# Mutating a minibinder against a DUF1292 domain-containing protein

The target is a DUF1292 domain-containing protein, or possibly one domain of it. The binding site spans a set of strands, nearby loops and a helical stretch rich in acidic residues.

Target sequence: MSVSIKEAAMRRDEEGSYVGKTVFELEGHKAGYEINFFSKKGKDWDYSLSFADEPGSEELFLELDARLEEDDELFDLLLDAALDAEQA

Starting binder sequence: QFLKDFFDIEQIIEFFFFLYLKIFRILLRLIDDTDDIDEMEEIKEAASILVIAMLLIIIKAGSDDESLEKFLYTAEIYERRIKKKAEEKKQ

This is the structural model for those sequences.
């Protein structure tokens, strides 16, 4: 499954916490997605998945959401896109 | 001190919405694991209360922040899934 990164960003808030975002598309999914990241110290990451614009299939959304909990390669690819955007 | 905290109110709400969405993922696992009708009703009620709380927080803050609205939409997807799973198990 191919992932296409459309936008990525990472910032530090006033507390020094990381708040990031990666907007992406997946092969076979018509809707675009946004994953938002939060980490207090950059070591343990929380995330939330959203449709980027127009909602698509909720079944595919829920499947992707579950996959993000289990597939470290996909998660790290999306997170690294956001982290690289801070450093760029 | 309160004025400095006020500058990032949407960021504070966003953090709490992250916590609420983690609770929804737990509720999704719990609804899959139970066949007890009373437990299913409690799980559905919890999901509904969380969606209402998120909506009221957005309204009270007076926020039209797109990120908060996206988090709410995701919570609504989870709530719909929880309710659907509960109904399927009753049949």
């Amino acid at each position: 499954m191919s992932v296409s990164i459309k936008e990525a960003a990472m910032r530090r808030d006033e507390e020094g916490s990381y708040v990031g975002k990666t907007v992406f598309e997946l092969e076979g999914h018509k809707a675009g997605y946004e994953i938002n990241f939060f980490s207090k110290k950059g070591k343990d990451w929380d995330y939330s998945l959203s449709f980027a614009d127009e909602p698509g299939s909720e079944e595919l959304f829920l499947e992707l959401d579950a996959r993000l909990e289990e597939d470290d390669e996909l998660f790290d690819l999306l997170l690294d896109a956001a982290l690289d955007a801070e450093q760029a | 001190q309160f004025l400095k905290d006020f500058f990032d109110i949407e960021q504070i709400i966003e953090f709490f919405f992250f916590l609420y969405l983690k609770i929804f993922r737990i509720l999704l696992r719990l609804i899959d694991d139970t066949d007890d009708i009373d437990e299913m009703e409690e799980i559905k009620e919890a999901a509904s209360i969380l969606v209402i709380a998120m909506l009221l927080i957005i309204i009270k803050a007076g926020s039209d922040d797109e990120s908060l609205e996206k988090f709410l939409y995701t919570a609504e997807i989870y709530e719909r899934r929880i309710k659907k799973k509960a109904e399927e198990k009753k049949q």

The 91-residue minibinder faces the target with helices 1 and 3. All structures and binding outcomes here come from computation, not measurement. Every mutation is in the binder, and each mutant is compared with its parent, the best design up to that point.

## p.Phe18Leu

The predicted affinity class for p.Phe18Leu is compromised. On helix 1, Phe18 lies across target Asn36, Phe37, Phe38, Asp46, Tyr47 and Ser48, whereas leucine reaches only Asn36. Binder Thr74 also loses its hydrogen bond to the target Leu49 backbone. A broad ring seems to cover these strands better than a smaller, branched side chain.

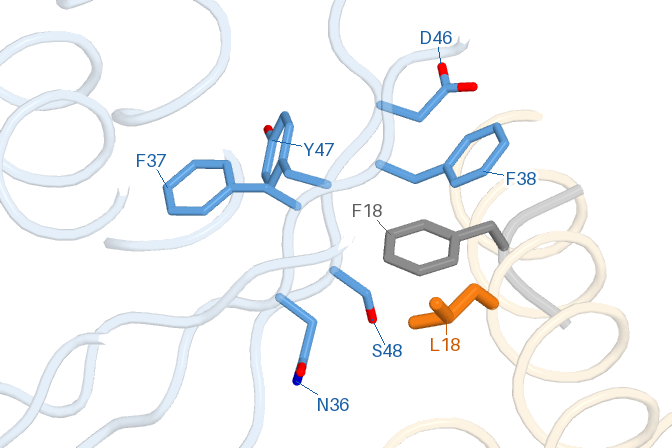
p.Phe18Leu near target Asn36, Phe38 and Tyr47, with the old side chain gray, the new one orange and target residues blue. These views use one predicted model apiece and draw its polar contacts as dashes; the text follows the consensus of the predictions, so the two can differ.

## p.Phe18Leu + p.Arg29Lys + p.Phe71Met

For this mutant, modelled binding to the target is lower. Leu18 now touches target Phe38, Tyr47 and Ser48, still less than phenylalanine covers. Lys29 preserves the salt bridge to target Glu69, while Met71 gives up the phenylalanine's contacts with target Asn36 and Ser48. Leu18 is a plausible cause, since it also fares worse alone.

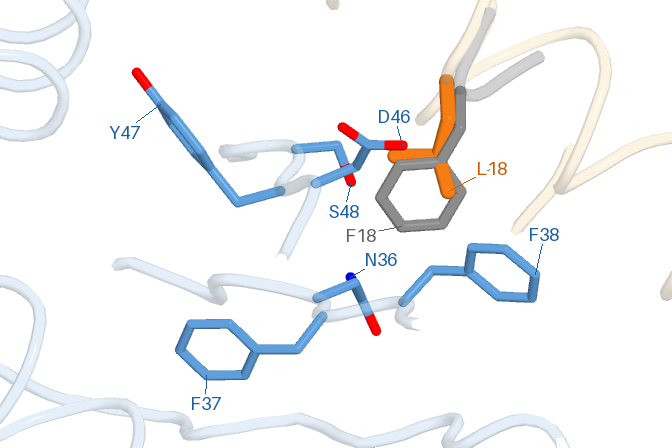
p.Phe18Leu beside target Phe38, Tyr47 and Ser48.

## p.Ile77Leu

p.Ile77Leu is worth a look, because it is predicted to impair binding. Ile77, on helix 3, nestles among target Phe51, Glu58, Phe61 and Leu62. Leucine keeps the others but misses Phe51. The two side chains are isomers, so the position of the branch probably matters here.

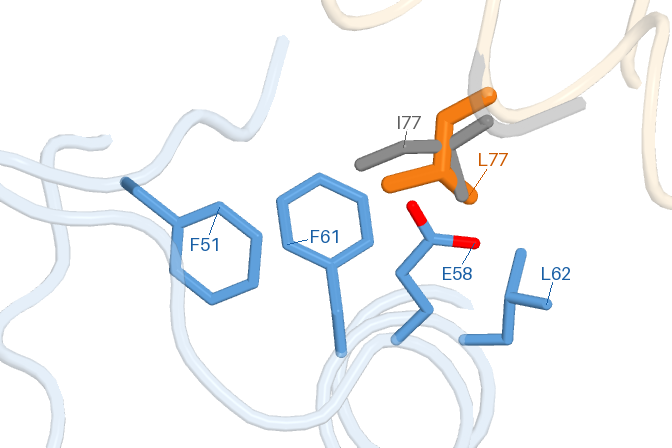
p.Ile77Leu among target Phe51, Glu58, Phe61 and Leu62.

## p.Gln11Leu + p.Arg25His + p.Phe71Trp

These mutations probably leave the binder holding the target less tightly, according to the model. Arg25, on helix 1, hydrogen-bonds to the target Tyr47 backbone and forms salt bridges with target Asp65 and Glu69. Histidine, shorter and mostly neutral, manages only a hydrogen bond to Asp65. Neither Leu11 nor Trp71 finds a lasting contact, so the blame cannot be assigned to one mutation.

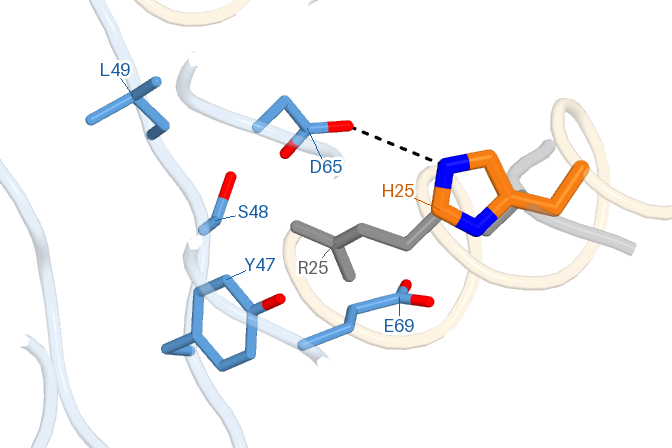
p.Arg25His near target Tyr47, Asp65 and Glu69.

## p.Ile12Lys + p.Arg29Lys + p.Phe71Met

This variant's predicted affinity increases, and it becomes the parent. Lys12 grazes target Glu15, Lys29 still pairs with target Glu69, and Met71 rests on target Ser48 but not Asn36. Binder Arg25 loses its salt bridge to target Asp65. These contacts do not explain the gain, although added positive charge may suit an acidic target.

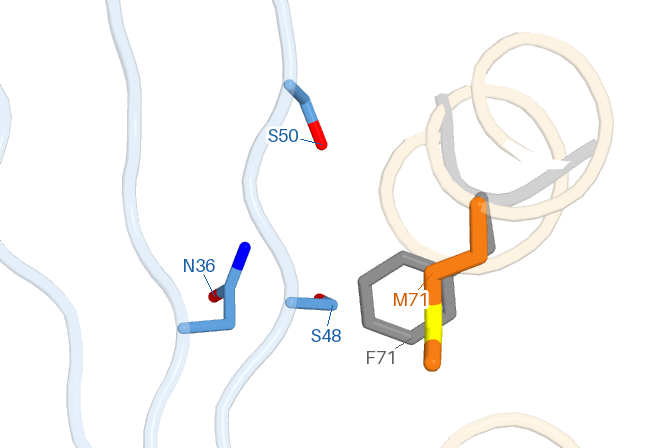
p.Phe71Met near target Asn36, Ser48 and Ser50.

## p.Lys70Trp + p.Thr74Gln + p.Tyr78His

The predicted affinity class for this mutant is severely compromised, with no reliable binding arrangement. In the parent, Lys70 pairs with target Glu34, Thr74 hydrogen-bonds to the target Leu49 backbone, and Tyr78 lies against target Leu62 while hydrogen-bonding to Asp65. Altering charge and size along this face of helix 3 may disrupt several of these together.

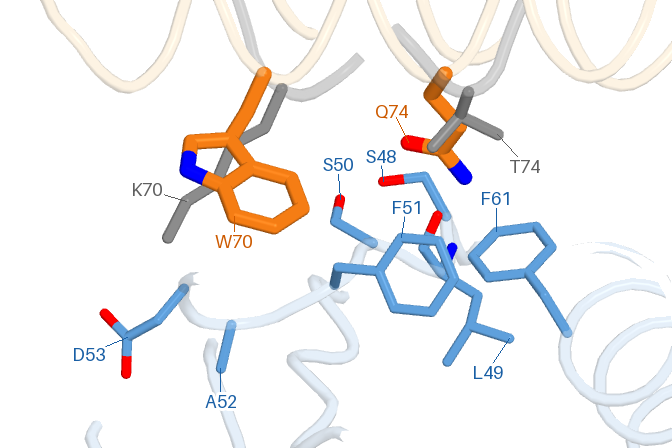
p.Lys70Trp + p.Thr74Gln, overlaid on the parent's pose, near target Leu49, Ser50 and Phe61.

## p.Lys4Arg + p.Glu14Tyr + p.Tyr78Lys

For this combination, computed binding is far lower, and the binder cannot be placed with confidence. In the parent, Lys4 makes no stable contact, and binder Glu14 only brushes target Arg11 and Val19. That makes Tyr78 the likeliest loss: lysine could complement target Asp65, but offers no ring to lay against target Leu62.

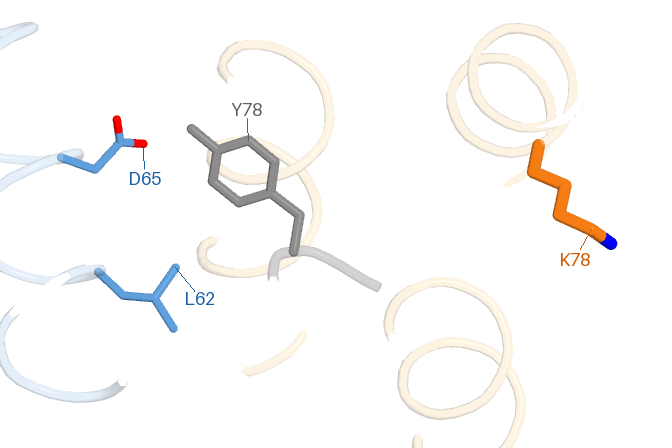
p.Tyr78Lys, overlaid on the parent's pose, beside target Leu62 and Asp65.

## p.Arg25Leu

p.Arg25Leu deserves attention, because it sharply impairs predicted binding. Leucine can neither donate a side-chain hydrogen bond to target Tyr47 nor pair with target Glu69. The binder shifts, Phe18 slips off target Phe37 and Asp46, and Lys22 loses its salt bridge to Asp46. Arg25 appears to hold helix 1 in place.

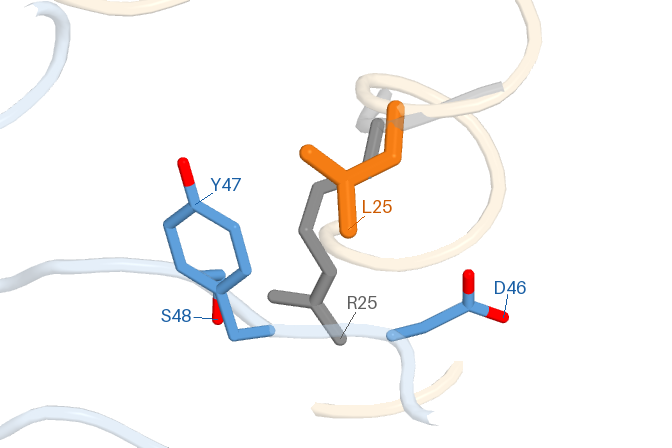
p.Arg25Leu, with the parent overlaid on the new pose, near target Asp46, Tyr47 and Ser48.

## p.Lys4Thr + p.Arg25Lys + p.Arg81Tyr

These mutations are expected to leave binding about as tight as before, so the parent stays. Lys25 hydrogen-bonds to target Tyr47 and bridges to target Asp65 and Glu69, suggesting that another long, positive side chain can serve. Binder Lys29, however, loses Glu69. Tyr81 retains target Leu62 but drops the salt bridge to target Glu59, and Thr4 stays clear of the interface.

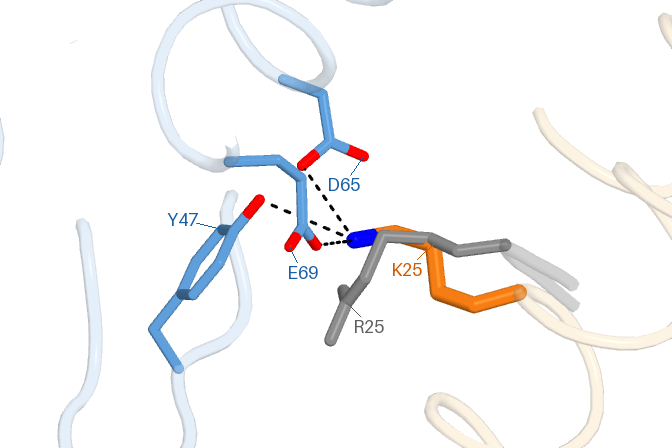
p.Arg25Lys beside target Tyr47, Asp65 and Glu69.

## p.Phe18Tyr + p.Ile77Glu + p.Tyr78Glu

This variant's predicted affinity decreases steeply, and no dependable pose emerges. Glutamates replace side chains that pack against target Phe61 or Leu62, bringing negative charge toward target Glu58 and Asp65. Repulsion and lost packing are likely reasons, and the effect of the added hydroxyl on Tyr18 cannot be separated from them.

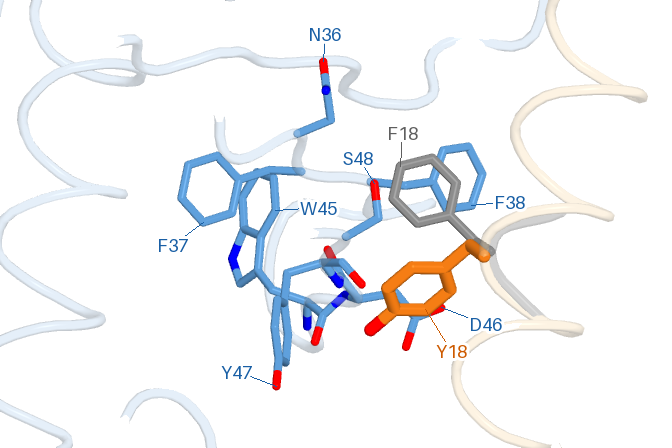
p.Phe18Tyr, overlaid on the parent's pose, near target Asn36, Phe38 and Tyr47.

## p.Arg25Val

The computed affinity class for p.Arg25Val is severely compromised, with no convincing complex. Valine is short and uncharged, so it cannot reproduce arginine's links to target Tyr47 and Glu69. Together with the leucine, histidine and lysine mutants, this points to a need for both reach and positive charge.

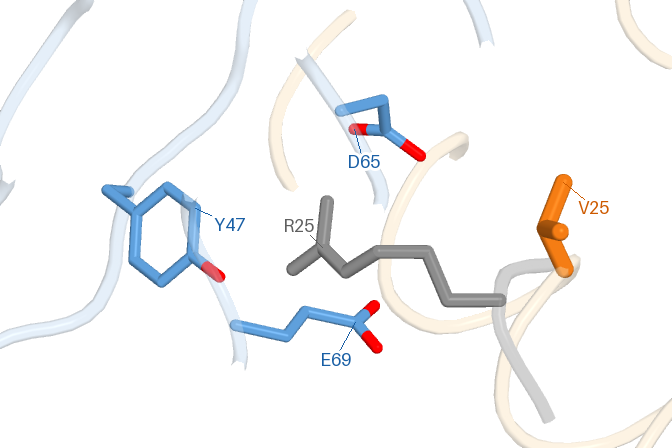
p.Arg25Val near target Tyr47, Asp65 and Glu69.

## p.Ser67Leu

For p.Ser67Leu, predicted binding is higher, and this mutant becomes the parent. Serine, on helix 3, hardly reaches target Asn36, but leucine packs against it. Binder Lys70 also settles against target Glu34. The larger side chain probably fills spare room at the interface edge, and leucine generally suits a helix better than serine.

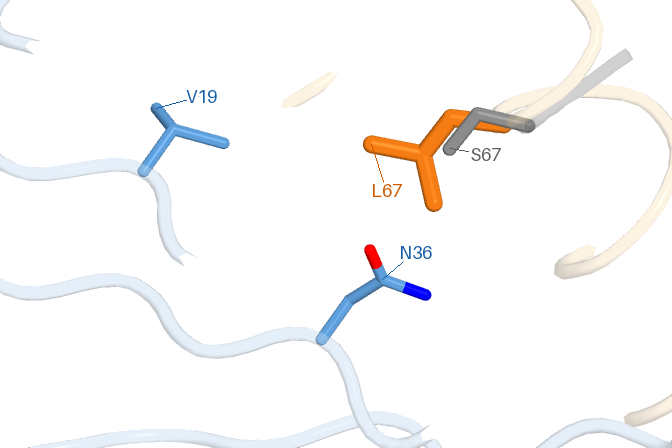
p.Ser67Leu beside target Val19 and Asn36.

## p.Leu3Glu + p.Gln11Val + p.Ile59Lys

This mutant is instructive, because it barely moves predicted binding, and the parent is kept. Binder positions 3 and 59, the latter on helix 2, make no lasting target contact before or after. Val11 loses glutamine's contact with target Asp13, apparently at little cost.

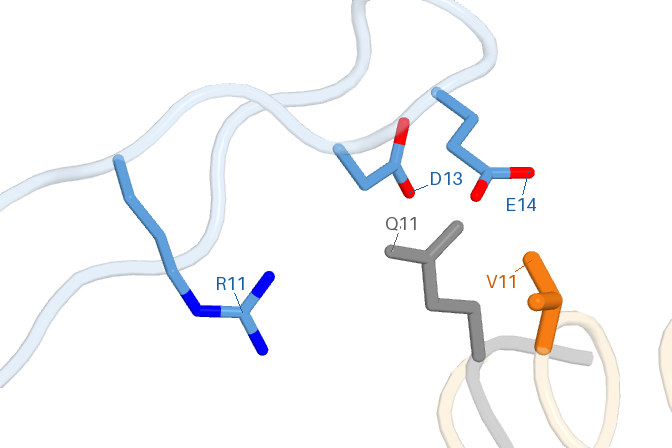
p.Gln11Val near target Arg11, Asp13 and Glu14.

## p.Leu3Glu + p.Ile9Lys + p.Tyr78Leu

These mutations are predicted to leave the binder gripping far less tightly, without a trustworthy pose. Leu3 and Ile9 have no stable target contacts, and Glu3 is tolerated in the preceding mutant. Leu78 remains hydrophobic but cannot hydrogen-bond to target Asp65. That is a likely cause, though Lys9 could also disturb the binder's fold.

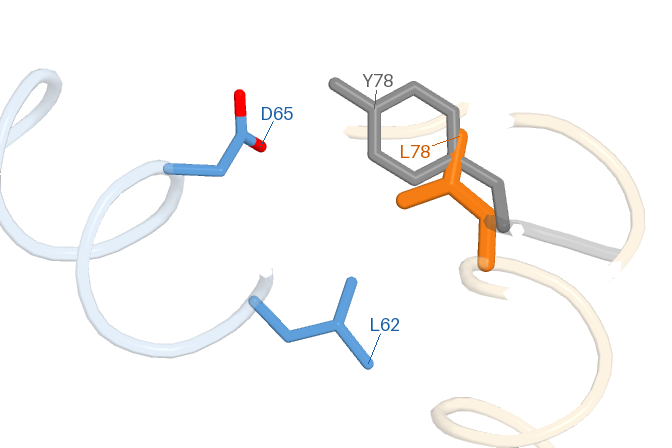
p.Tyr78Leu beside target Leu62 and Asp65.

## p.Asp8Asn

The p.Asp8Asn variant's predicted affinity is roughly maintained, and the parent stays. Asp8, on helix 1, sits near the like-charged target Glu14, which neutral asparagine only skims. Removing that repulsion brings no clear benefit, perhaps because water already screens it.

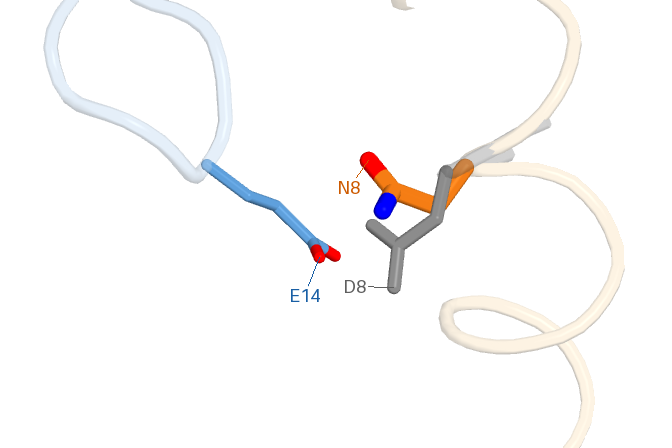
p.Asp8Asn beside target Glu14.

## p.Gln11Val

The predicted affinity class for p.Gln11Val is essentially unaltered, so it is not carried forward. Glutamine rests against target Asp13, while the shorter valine scarcely reaches it. Tested alone, this peripheral contact again seems dispensable.

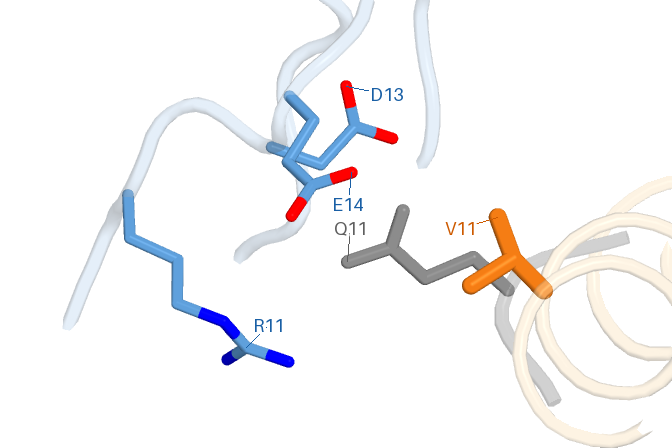
p.Gln11Val alone, near target Arg11, Asp13 and Glu14.

## p.Glu14Ile + p.Leu21Gln + p.Arg81Phe

For this mutant, modelled binding is far lower. Gln21 keeps leucine's contact with target Ser48 and adds hydrogen bonds to it and to the target Leu49 backbone. However, Ile14 finds no partner, and Phe81 keeps target Leu62 but forfeits the salt bridge to target Glu59. Binder Arg25 switches from target Glu69 to Asp65, and binder Leu67 leaves target Asn36. The new hydrogen bonds may not repay these losses or the cost of burying a polar group.

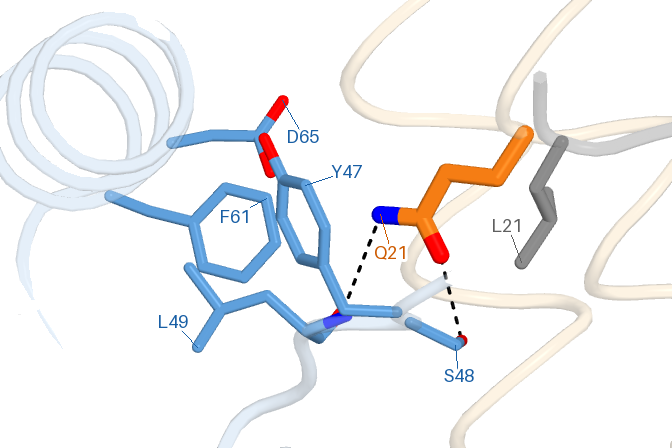
p.Leu21Gln near target Tyr47, Ser48 and Leu49.

## The resulting design

The best design carries p.Ile12Lys + p.Arg29Lys + p.Ser67Leu + p.Phe71Met. It is predicted to bind better than the starting binder, with a confidently modelled interface.

Final binder sequence: QFLKDFFDIEQKIEFFFFLYLKIFRILLKLIDDTDDIDEMEEIKEAASILVIAMLLIIIKAGSDDELLEKMLYTAEIYERRIKKKAEEKKQ

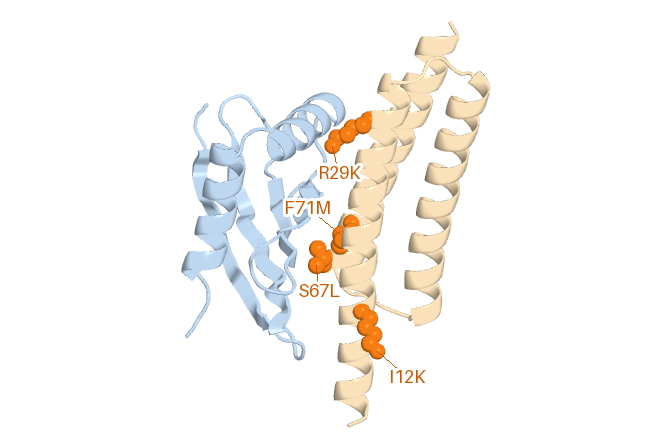
The whole final complex, with the target pale blue, the binder pale orange and side chains that differ from the start as orange spheres.

## What this target wants from a binder

On helix 1, the predictions favor phenylalanine at position 18, spread across the target's strands, and a long, positive side chain at 25, reaching target Tyr47 and Glu69. Binder Lys22 and Lys29 add salt bridges to the same acidic surface.

On helix 3, they favor leucine at 67 against target Asn36, and isoleucine at 77 against target Phe51, Phe61 and Leu62. Tyr78 combines packing with a hydrogen bond to target Asp65, and every mutant replacing it fares far worse, though always alongside other mutations. Binder Lys70, Arg80 and Arg81 pair with target acids, while Thr74 bonds to the target's backbone.

The predictions argue against leucine at binder position 18 or 77, aliphatic residues at 25 and, less directly, acids at 77 and 78. The substitutions tried at peripheral positions 8 and 11 offer no clear predicted gain.